Side-chain substitutions in a minibinder against a DUF343-containing protein

The target was a DUF343-containing protein from Planctomycetota, or possibly one domain of it: MITPDILPILRCPSNGGQLTLADESLIQRVNQAIRDGNARDQLDERVTDPIEGGLINSPADRLYPIRGGIPTLIVDEAIGLTGISEAE

The starting design was a 94-residue minibinder: DNGESYLRQTIDEKKGEGIFDVRLSKDRKSPFPFLTRIKKYKLIITIDKNGKVEVDAFDKNNNKIKVDDDFDVDVDTKEDDDFYEIIITIKLKQ

The two are predicted to dock like this:
Amino acid sequence: MITPDILPILRCPSNGGQLTLADESLIQRVNQAIRDGNARDQLDERVTDPIEGGLINSPADRLYPIRGGIPTLIVDEAIGLTGISEAE
Amino acid sequence: DNGESYLRQTIDEKKGEGIFDVRLSKDRKSPFPFLTRIKKYKLIITIDKNGKVEVDAFDKNNNKIKVDDDFDVDVDTKEDDDFYEIIITIKLKQ
């Protein structure tokens, strides 16, 4: 489980930058995109497994999934947010 | 960042090597797990509340394997009154 005391430790695996916790609204939109077949990782492969949370990079263009309380700090598996986060 | 606690990772895909530089407050009361990957293996690295490191490795089909069969793991832990500083080096033997 990612708690407030763990979040400051986490860094983007590609550039070492700060990560922020995705809010529930974004998680729901990402999971909808996964269900619709519209979520892609950094290798342009379809993301099929739903997420319980996510860590957003500084530019807010990708999300590192959290599943089972474990953050996935793998550059290639980050979910692209272009087109998803723009629902506002 | 706040400059007190951090996790940094460097993955060299050609060498099959990951280096994880971790600084953790001794006030922390819960284990800290994270998922990473070296080559086709997924690794869950867990650092407990006492600064002890556990590495679980999984093959491309998500079957758990014995980490010492395929990887050399080196853990160098330093500490002061307030922090553990841990350098974990994980190298694929092949």

The site joined two stretches of the target. One, near the N-terminus, included Ile6, Leu10, Arg11 and Pro13 in loops and Ile9 in a helix. The other was a largely hydrophobic loop from Gly69 to Ile74, followed by the acidic helical residues Asp76 and Glu77. The starting binder formed backbone hydrogen bonds to the first stretch through its first strand and to the second through its third strand. All structures and effects on binding described here were computed, and none was measured. Each mutant was built on the running best and compared with it.

1. L7Q made predicted binding much weaker. Leu7, in the binder's first strand, had shared a backbone hydrogen bond with target Ile9, whereas the mutant could not be placed on the target with confidence. Glutamine has the same backbone groups, so the side chain was the likely cause, perhaps because a polar amide suited the hydrophobic surroundings poorly.

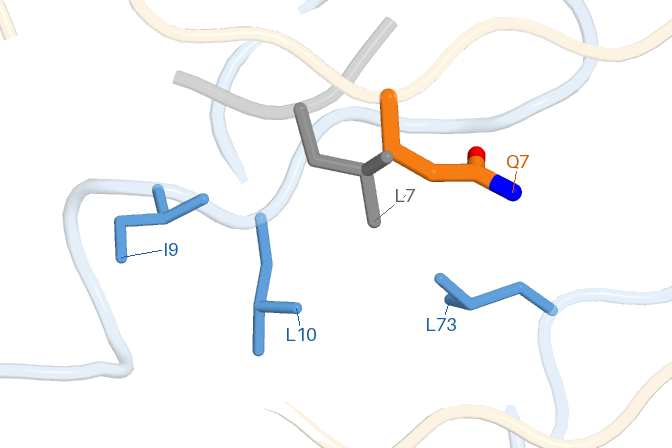
L7Q beside target Ile9, Leu10 and Leu73, with the old side chain in gray, the new one in orange and the target's residues in blue. Throughout, dashed lines are the polar contacts of just the one model drawn; the text follows the consensus of the predictions, so the two can differ.

2. With P33I, the modelled interface deteriorated sharply. Pro33, in the binder's third strand, had rested against target Ile70, and no reliable binding mode emerged without it. Isoleucine is also nonpolar, which suggested that the compact ring or the backbone restraint of proline mattered more than hydrophobicity alone.

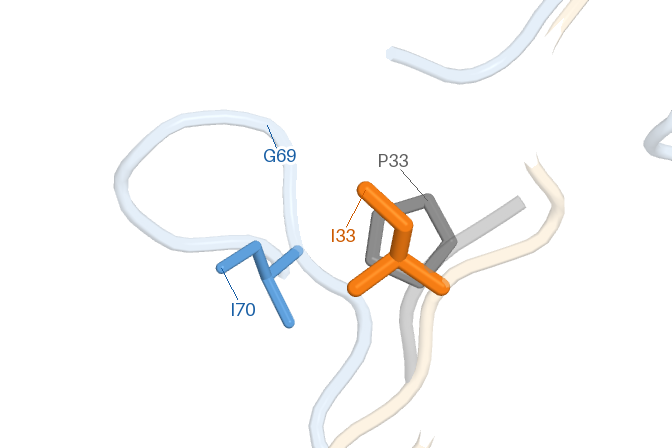
P33I with target Gly69 and Ile70.

3. K42Y was a far poorer predicted binder. Lys42, in the binder's fourth strand, had formed a salt bridge with target Glu77. The tyrosine mutant had no dependable docked structure, plausibly because a bulky neutral ring could not replace a flexible cation beside the target's acidic helix.

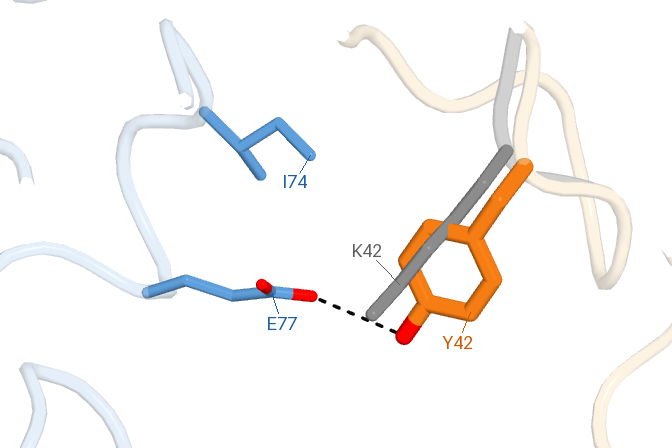
K42Y with target Ile74 and Glu77.

4. Q9Y lowered predicted affinity. Gln9, in the binder's first strand, had both lain against target Pro13 and hydrogen-bonded to the backbone of target Leu73. Tyrosine kept a hydrogen bond to that backbone but lost the contact with Pro13, so the rigid ring may have fitted this junction less closely than glutamine.

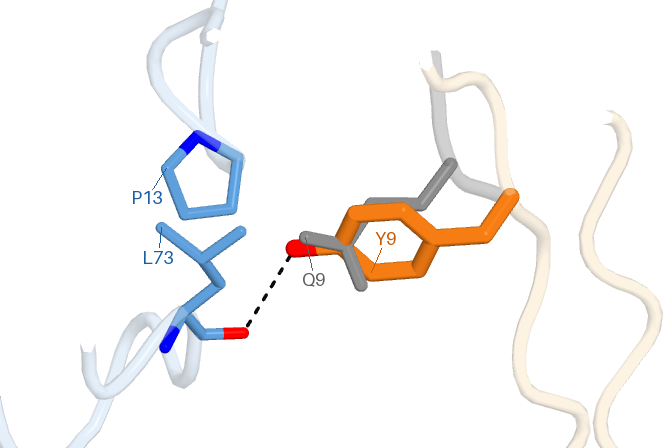
Q9Y with target Pro13 and Leu73.

5. T36W caused a large fall in predicted affinity. Thr36, in the binder's third strand, had only grazed target Leu73 and Ile74, and with tryptophan the position of the binder became uncertain. The large indole may have crowded the strand where it paired with the target. Sparse contact did not necessarily mean spare room.

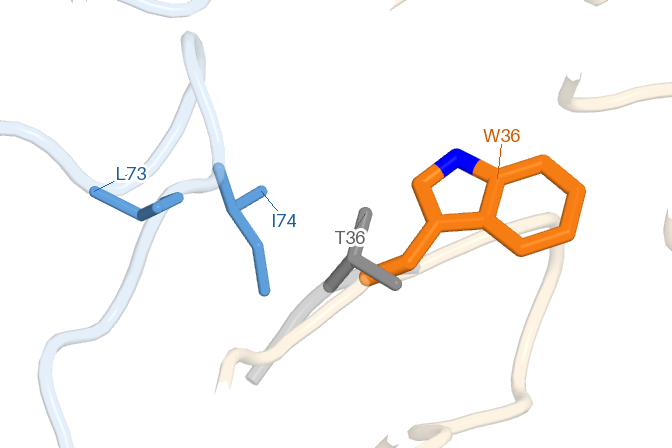
T36W laid onto the earlier design's pose, with target Leu73 and Ile74.

6. Predicted binding was much weaker with L7R. The backbone hydrogen bond from binder Leu7 to target Ile9 gave way to a complex that could not be modelled reliably. As with glutamine, a polar group probably suited this spot badly, and a positive charge near target Arg11 may have added to the cost.

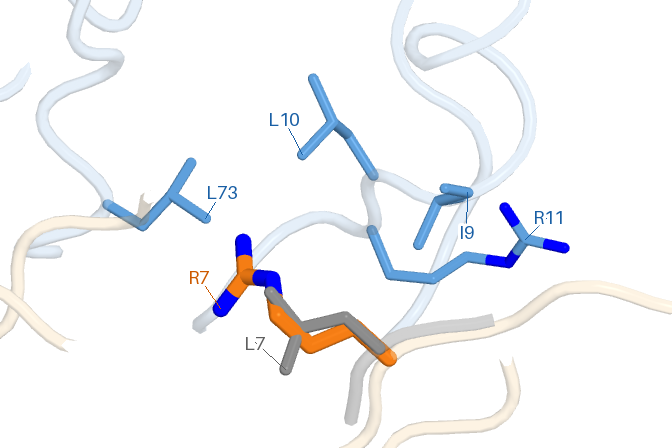
L7R laid onto the earlier design's pose, with target Ile9, Leu10, Arg11 and Leu73.

7. Q9N gave a poorer predicted binder. Binder Gln9 had reached both Pro13 and the Leu73 backbone of the target, but the asparagine mutant yielded no trustworthy arrangement. Asparagine carries the same amide on a chain one methylene shorter. Together with the tyrosine result, this suggested that reach and shape counted as well as the ability to form a hydrogen bond.

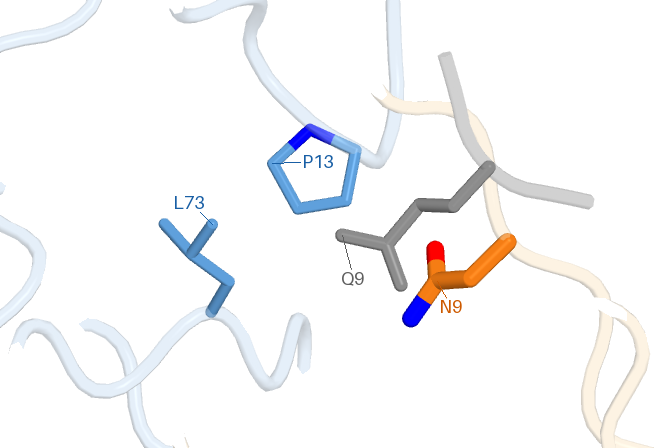
Q9N with target Pro13 and Leu73.

8. With I44L, the modelled interface improved greatly. Residue 44, in the binder's fourth strand, lay against target Ile70 both before and after, and the contact changes appeared elsewhere. Binder Ser5 gained packing on target Pro8 and a backbone hydrogen bond with Ile9, and binder Leu7 gained packing on Leu10. Meanwhile, binder Gln9 lost its contact with Pro13, and binder Phe32 lost those with Ile6 and Ile9. Moving the side-chain branch one carbon outward may have let the binder settle differently, although this exchange of contacts did not explain the size of the gain. The mutant became the running best.

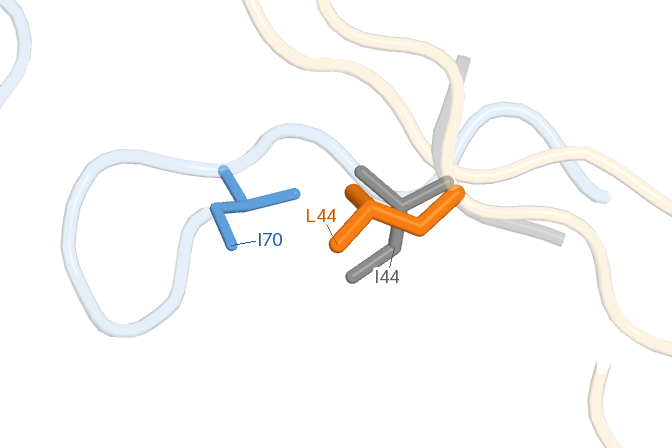
I44L with target Ile70.

9. K29A weakened predicted binding. In the running best, Lys29 in a binder loop had lain against target Asp5 and hydrogen-bonded to it through its own backbone. Alanine made no persistent contact. Binder Arg28 moved against Asp5 and Phe32 regained target Ile6, but binder Ser5 lost its contacts with Pro8 and the Ile9 backbone, and Leu7 lost a backbone hydrogen bond with Arg11. The long, positive lysine may have helped hold the loop beside the acidic Asp5.

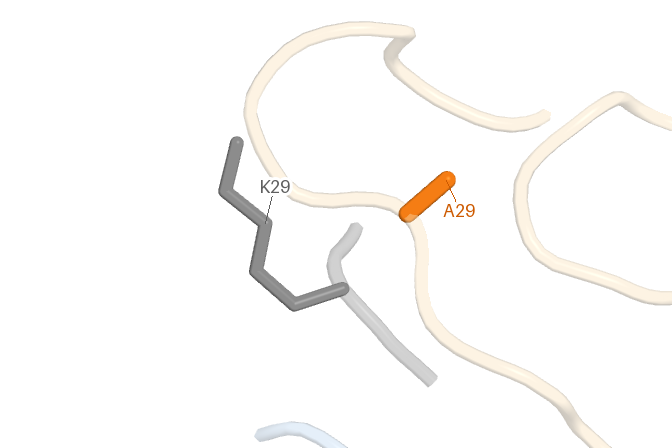
K29A, with the old binder laid onto the new pose and no target residue near enough to be drawn.

10. F34D made the modelled interface deteriorate severely. Phe34, in the binder's third strand, had packed against target Leu73, and the aspartate mutant found no convincing placement. The substitution removed a broad nonpolar surface and set a carboxylate by a hydrophobic loop, where shedding its water would probably be costly.

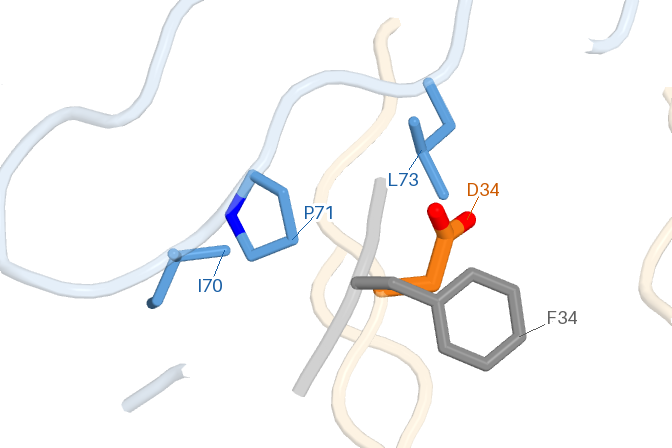
F34D with target Ile70, Pro71 and Leu73.

11. Predicted affinity was far lower with L7K. In the running best, binder Leu7 had packed on target Leu10 and Leu73 and shared backbone hydrogen bonds with Ile9 and Arg11. With lysine, the model gave no secure complex. The methylenes of lysine apparently could not stand in for leucine while carrying a terminal charge, in keeping with the glutamine and arginine mutants.

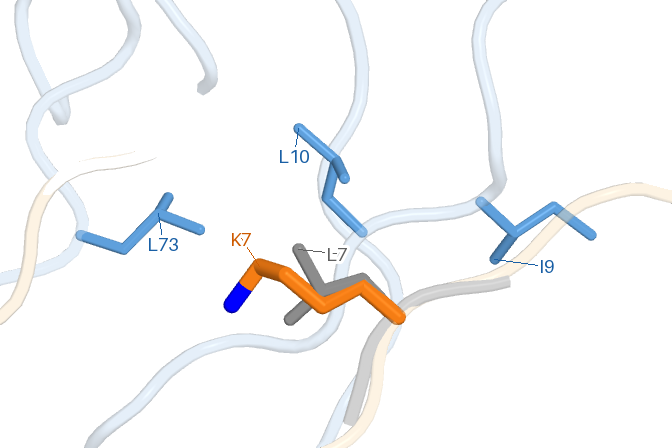
L7K laid onto the earlier design's pose, with target Ile9, Leu10 and Leu73.

12. L35I raised predicted affinity. Leu35, in the binder's third strand, had packed on target Ile70 and paired through its backbone with Pro71 and Leu73. Isoleucine preserved these contacts and added packing on Thr72. Its β-branched shape, generally well suited to strands, may have filled this surface better. Elsewhere, binder Glu4 gained a salt bridge with target Arg11, and Ser5 exchanged its backbone hydrogen bond with Ile9 for packing on that residue and a backbone hydrogen bond to Arg11. Binder Leu7 lost its Leu10 packing and its bond to the Arg11 backbone. The mutant, carrying I44L+L35I, became the running best.

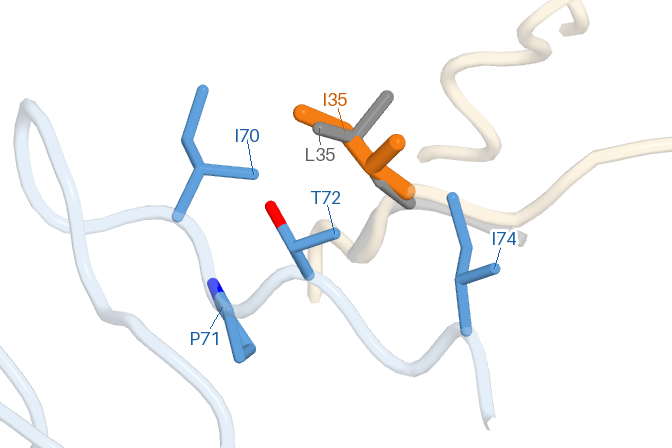
L35I with target Ile70, Pro71, Thr72 and Ile74.

13. I35V was a poorer predicted binder. Valine kept the backbone pairing with target Pro71 and Leu73 and the contact with Thr72, but it no longer reached Ile70. Of the residues tried at binder position 35, leucine had touched Ile70, valine touched Thr72 and isoleucine touched both. The position therefore seemed to need length as well as a branch near the backbone.

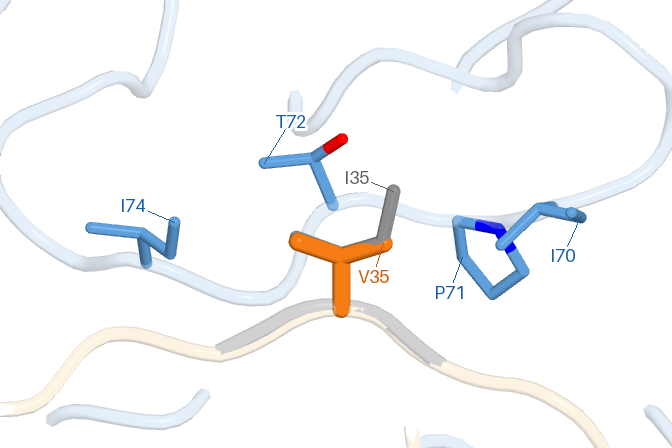
I35V with target Ile70, Pro71, Thr72 and Ile74.

14. E4K led to much weaker predicted binding. Glu4, in the binder's N-terminal loop, had formed a salt bridge with target Arg11, whereas lysine held no lasting contact with the target. Reversing the charge probably turned an attraction to the arginine into a repulsion.

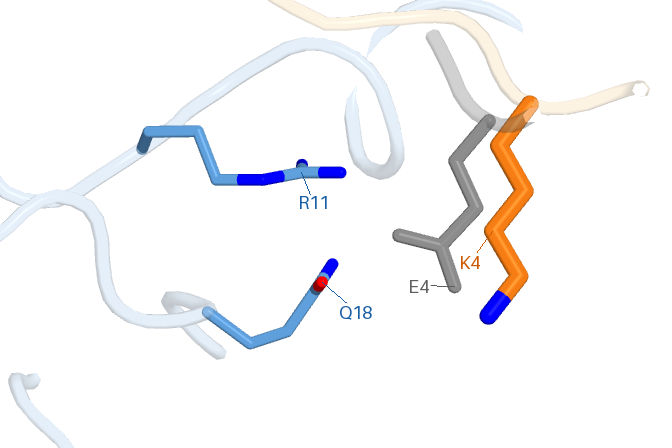
E4K with target Arg11 and Gln18.

15. L7M left predicted affinity essentially unchanged. Methionine retained the backbone hydrogen bond with target Ile9, while neighbouring binder Arg8 came close to the like-charged target Arg11. The contrast with glutamine, arginine and lysine suggested that position 7 needed a nonpolar side chain but not the exact shape of leucine. The running best kept Leu7.

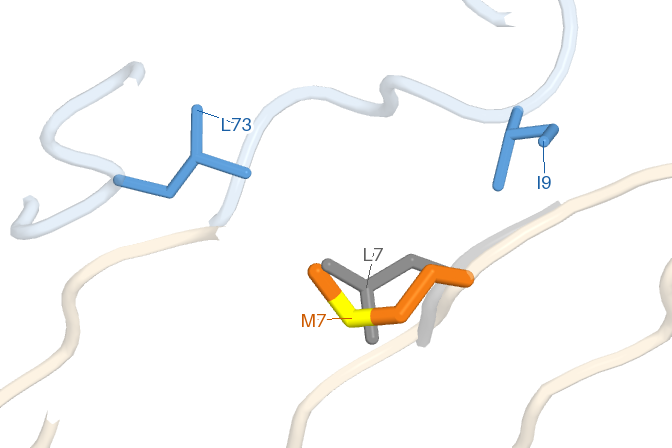
L7M with target Ile9 and Leu73.

16. With K29D, the modelled interface deteriorated markedly. The backbone hydrogen bond from binder Lys29 to target Asp5 disappeared, and aspartate found no stable partner. Target Arg11 also lost its salt bridge with binder Glu4, its hydrogen bond with Ser5 and its packing with Tyr6, while binder Arg8 drew near it. Repulsion from Asp5 may have unsettled this whole edge, which would fit a larger penalty than neutral alanine had incurred in the earlier design.

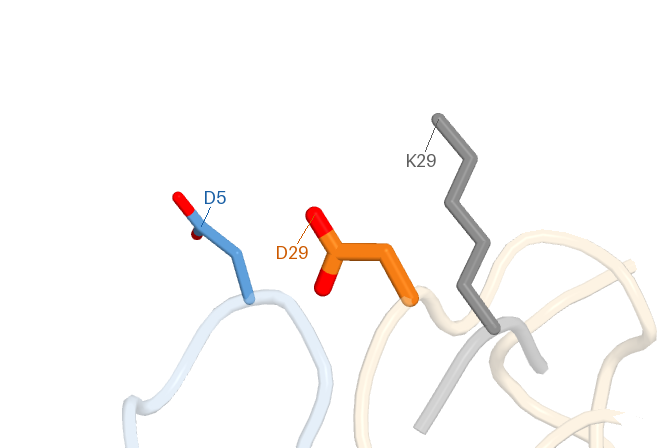
K29D with target Asp5.

17. E4D made no appreciable difference to predicted binding. The shorter aspartate only brushed target Arg11, without the salt bridge that binder Glu4 had made. That bridge thus appeared dispensable, and the penalty for lysine more likely came from placing a positive charge here. The running best kept Glu4.

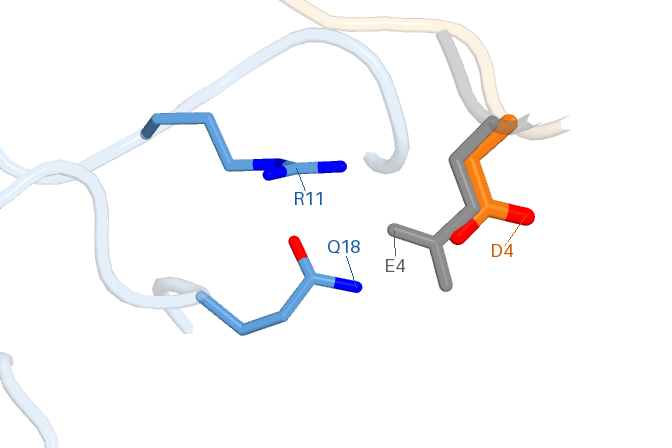
E4D with target Arg11 and Gln18.

18. F34D, now made in the I44L+L35I design, lowered predicted affinity steeply. Binder Phe34 had still packed on target Leu73, and once more the aspartate mutant could not be docked with any certainty. Isoleucine at the adjacent position evidently did not compensate for replacing the aromatic ring with a charge.

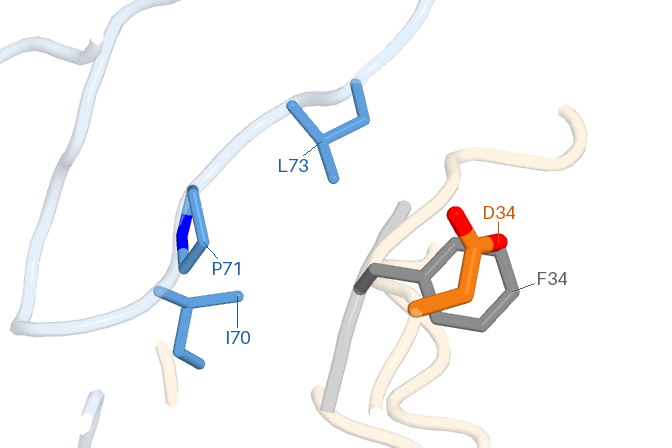
F34D with target Ile70, Pro71 and Leu73.

The overall best design carried I44L+L35I. It was a far better predicted binder than the starting design, and its interface was modelled with confidence.

Its sequence was: DNGESYLRQTIDEKKGEGIFDVRLSKDRKSPFPFITRIKKYKLLITIDKNGKVEVDAFDKNNNKIKVDDDFDVDVDTKEDDDFYEIIITIKLKQ

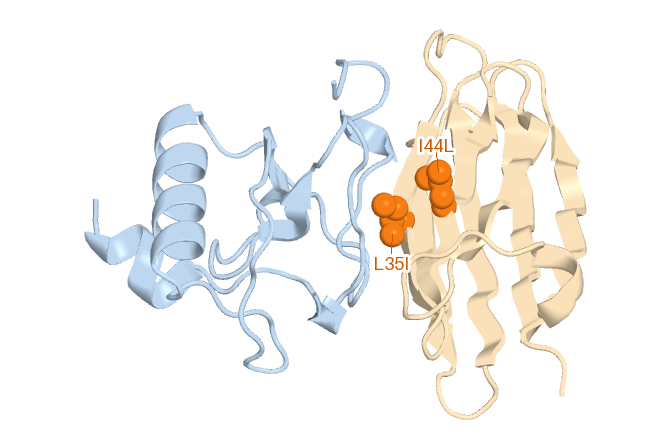
The whole final complex, with the target in pale blue, the binder in pale orange and the side chains that differ from the start as orange spheres.

The predictions favored a binder that paired its backbone with the target, through position 35 to Pro71 and Leu73 and through position 7 to Ile9, and surrounded those bonds with closely fitting nonpolar side chains. Target Ile70 was best served by binder Pro33, Leu44 and Ile35, the last also reaching Thr72. Target Leu73 was met by Phe34 and, at its backbone, by Gln9, which was preferred to tyrosine or asparagine. Position 7 accepted leucine or methionine. Binder Leu24 and Phe32 covered target Ile9 in the final model, but neither was varied.

Around this core, the predictions favored complementary charges: lysine at binder position 42 for target Glu77, lysine at 29 near Asp5, and either acidic residue at 4 near Arg11. Binder Arg37, also untested, formed salt bridges with Asp76 and Glu77. The changes to avoid, as modelled, were polar or charged side chains at 7, aspartate at 34, isoleucine at 33, a shortened side chain at 35, large aromatic rings at 36 or 42, loss of the lysine at 29, and charges at 4 or 29 that matched those of the facing target residues.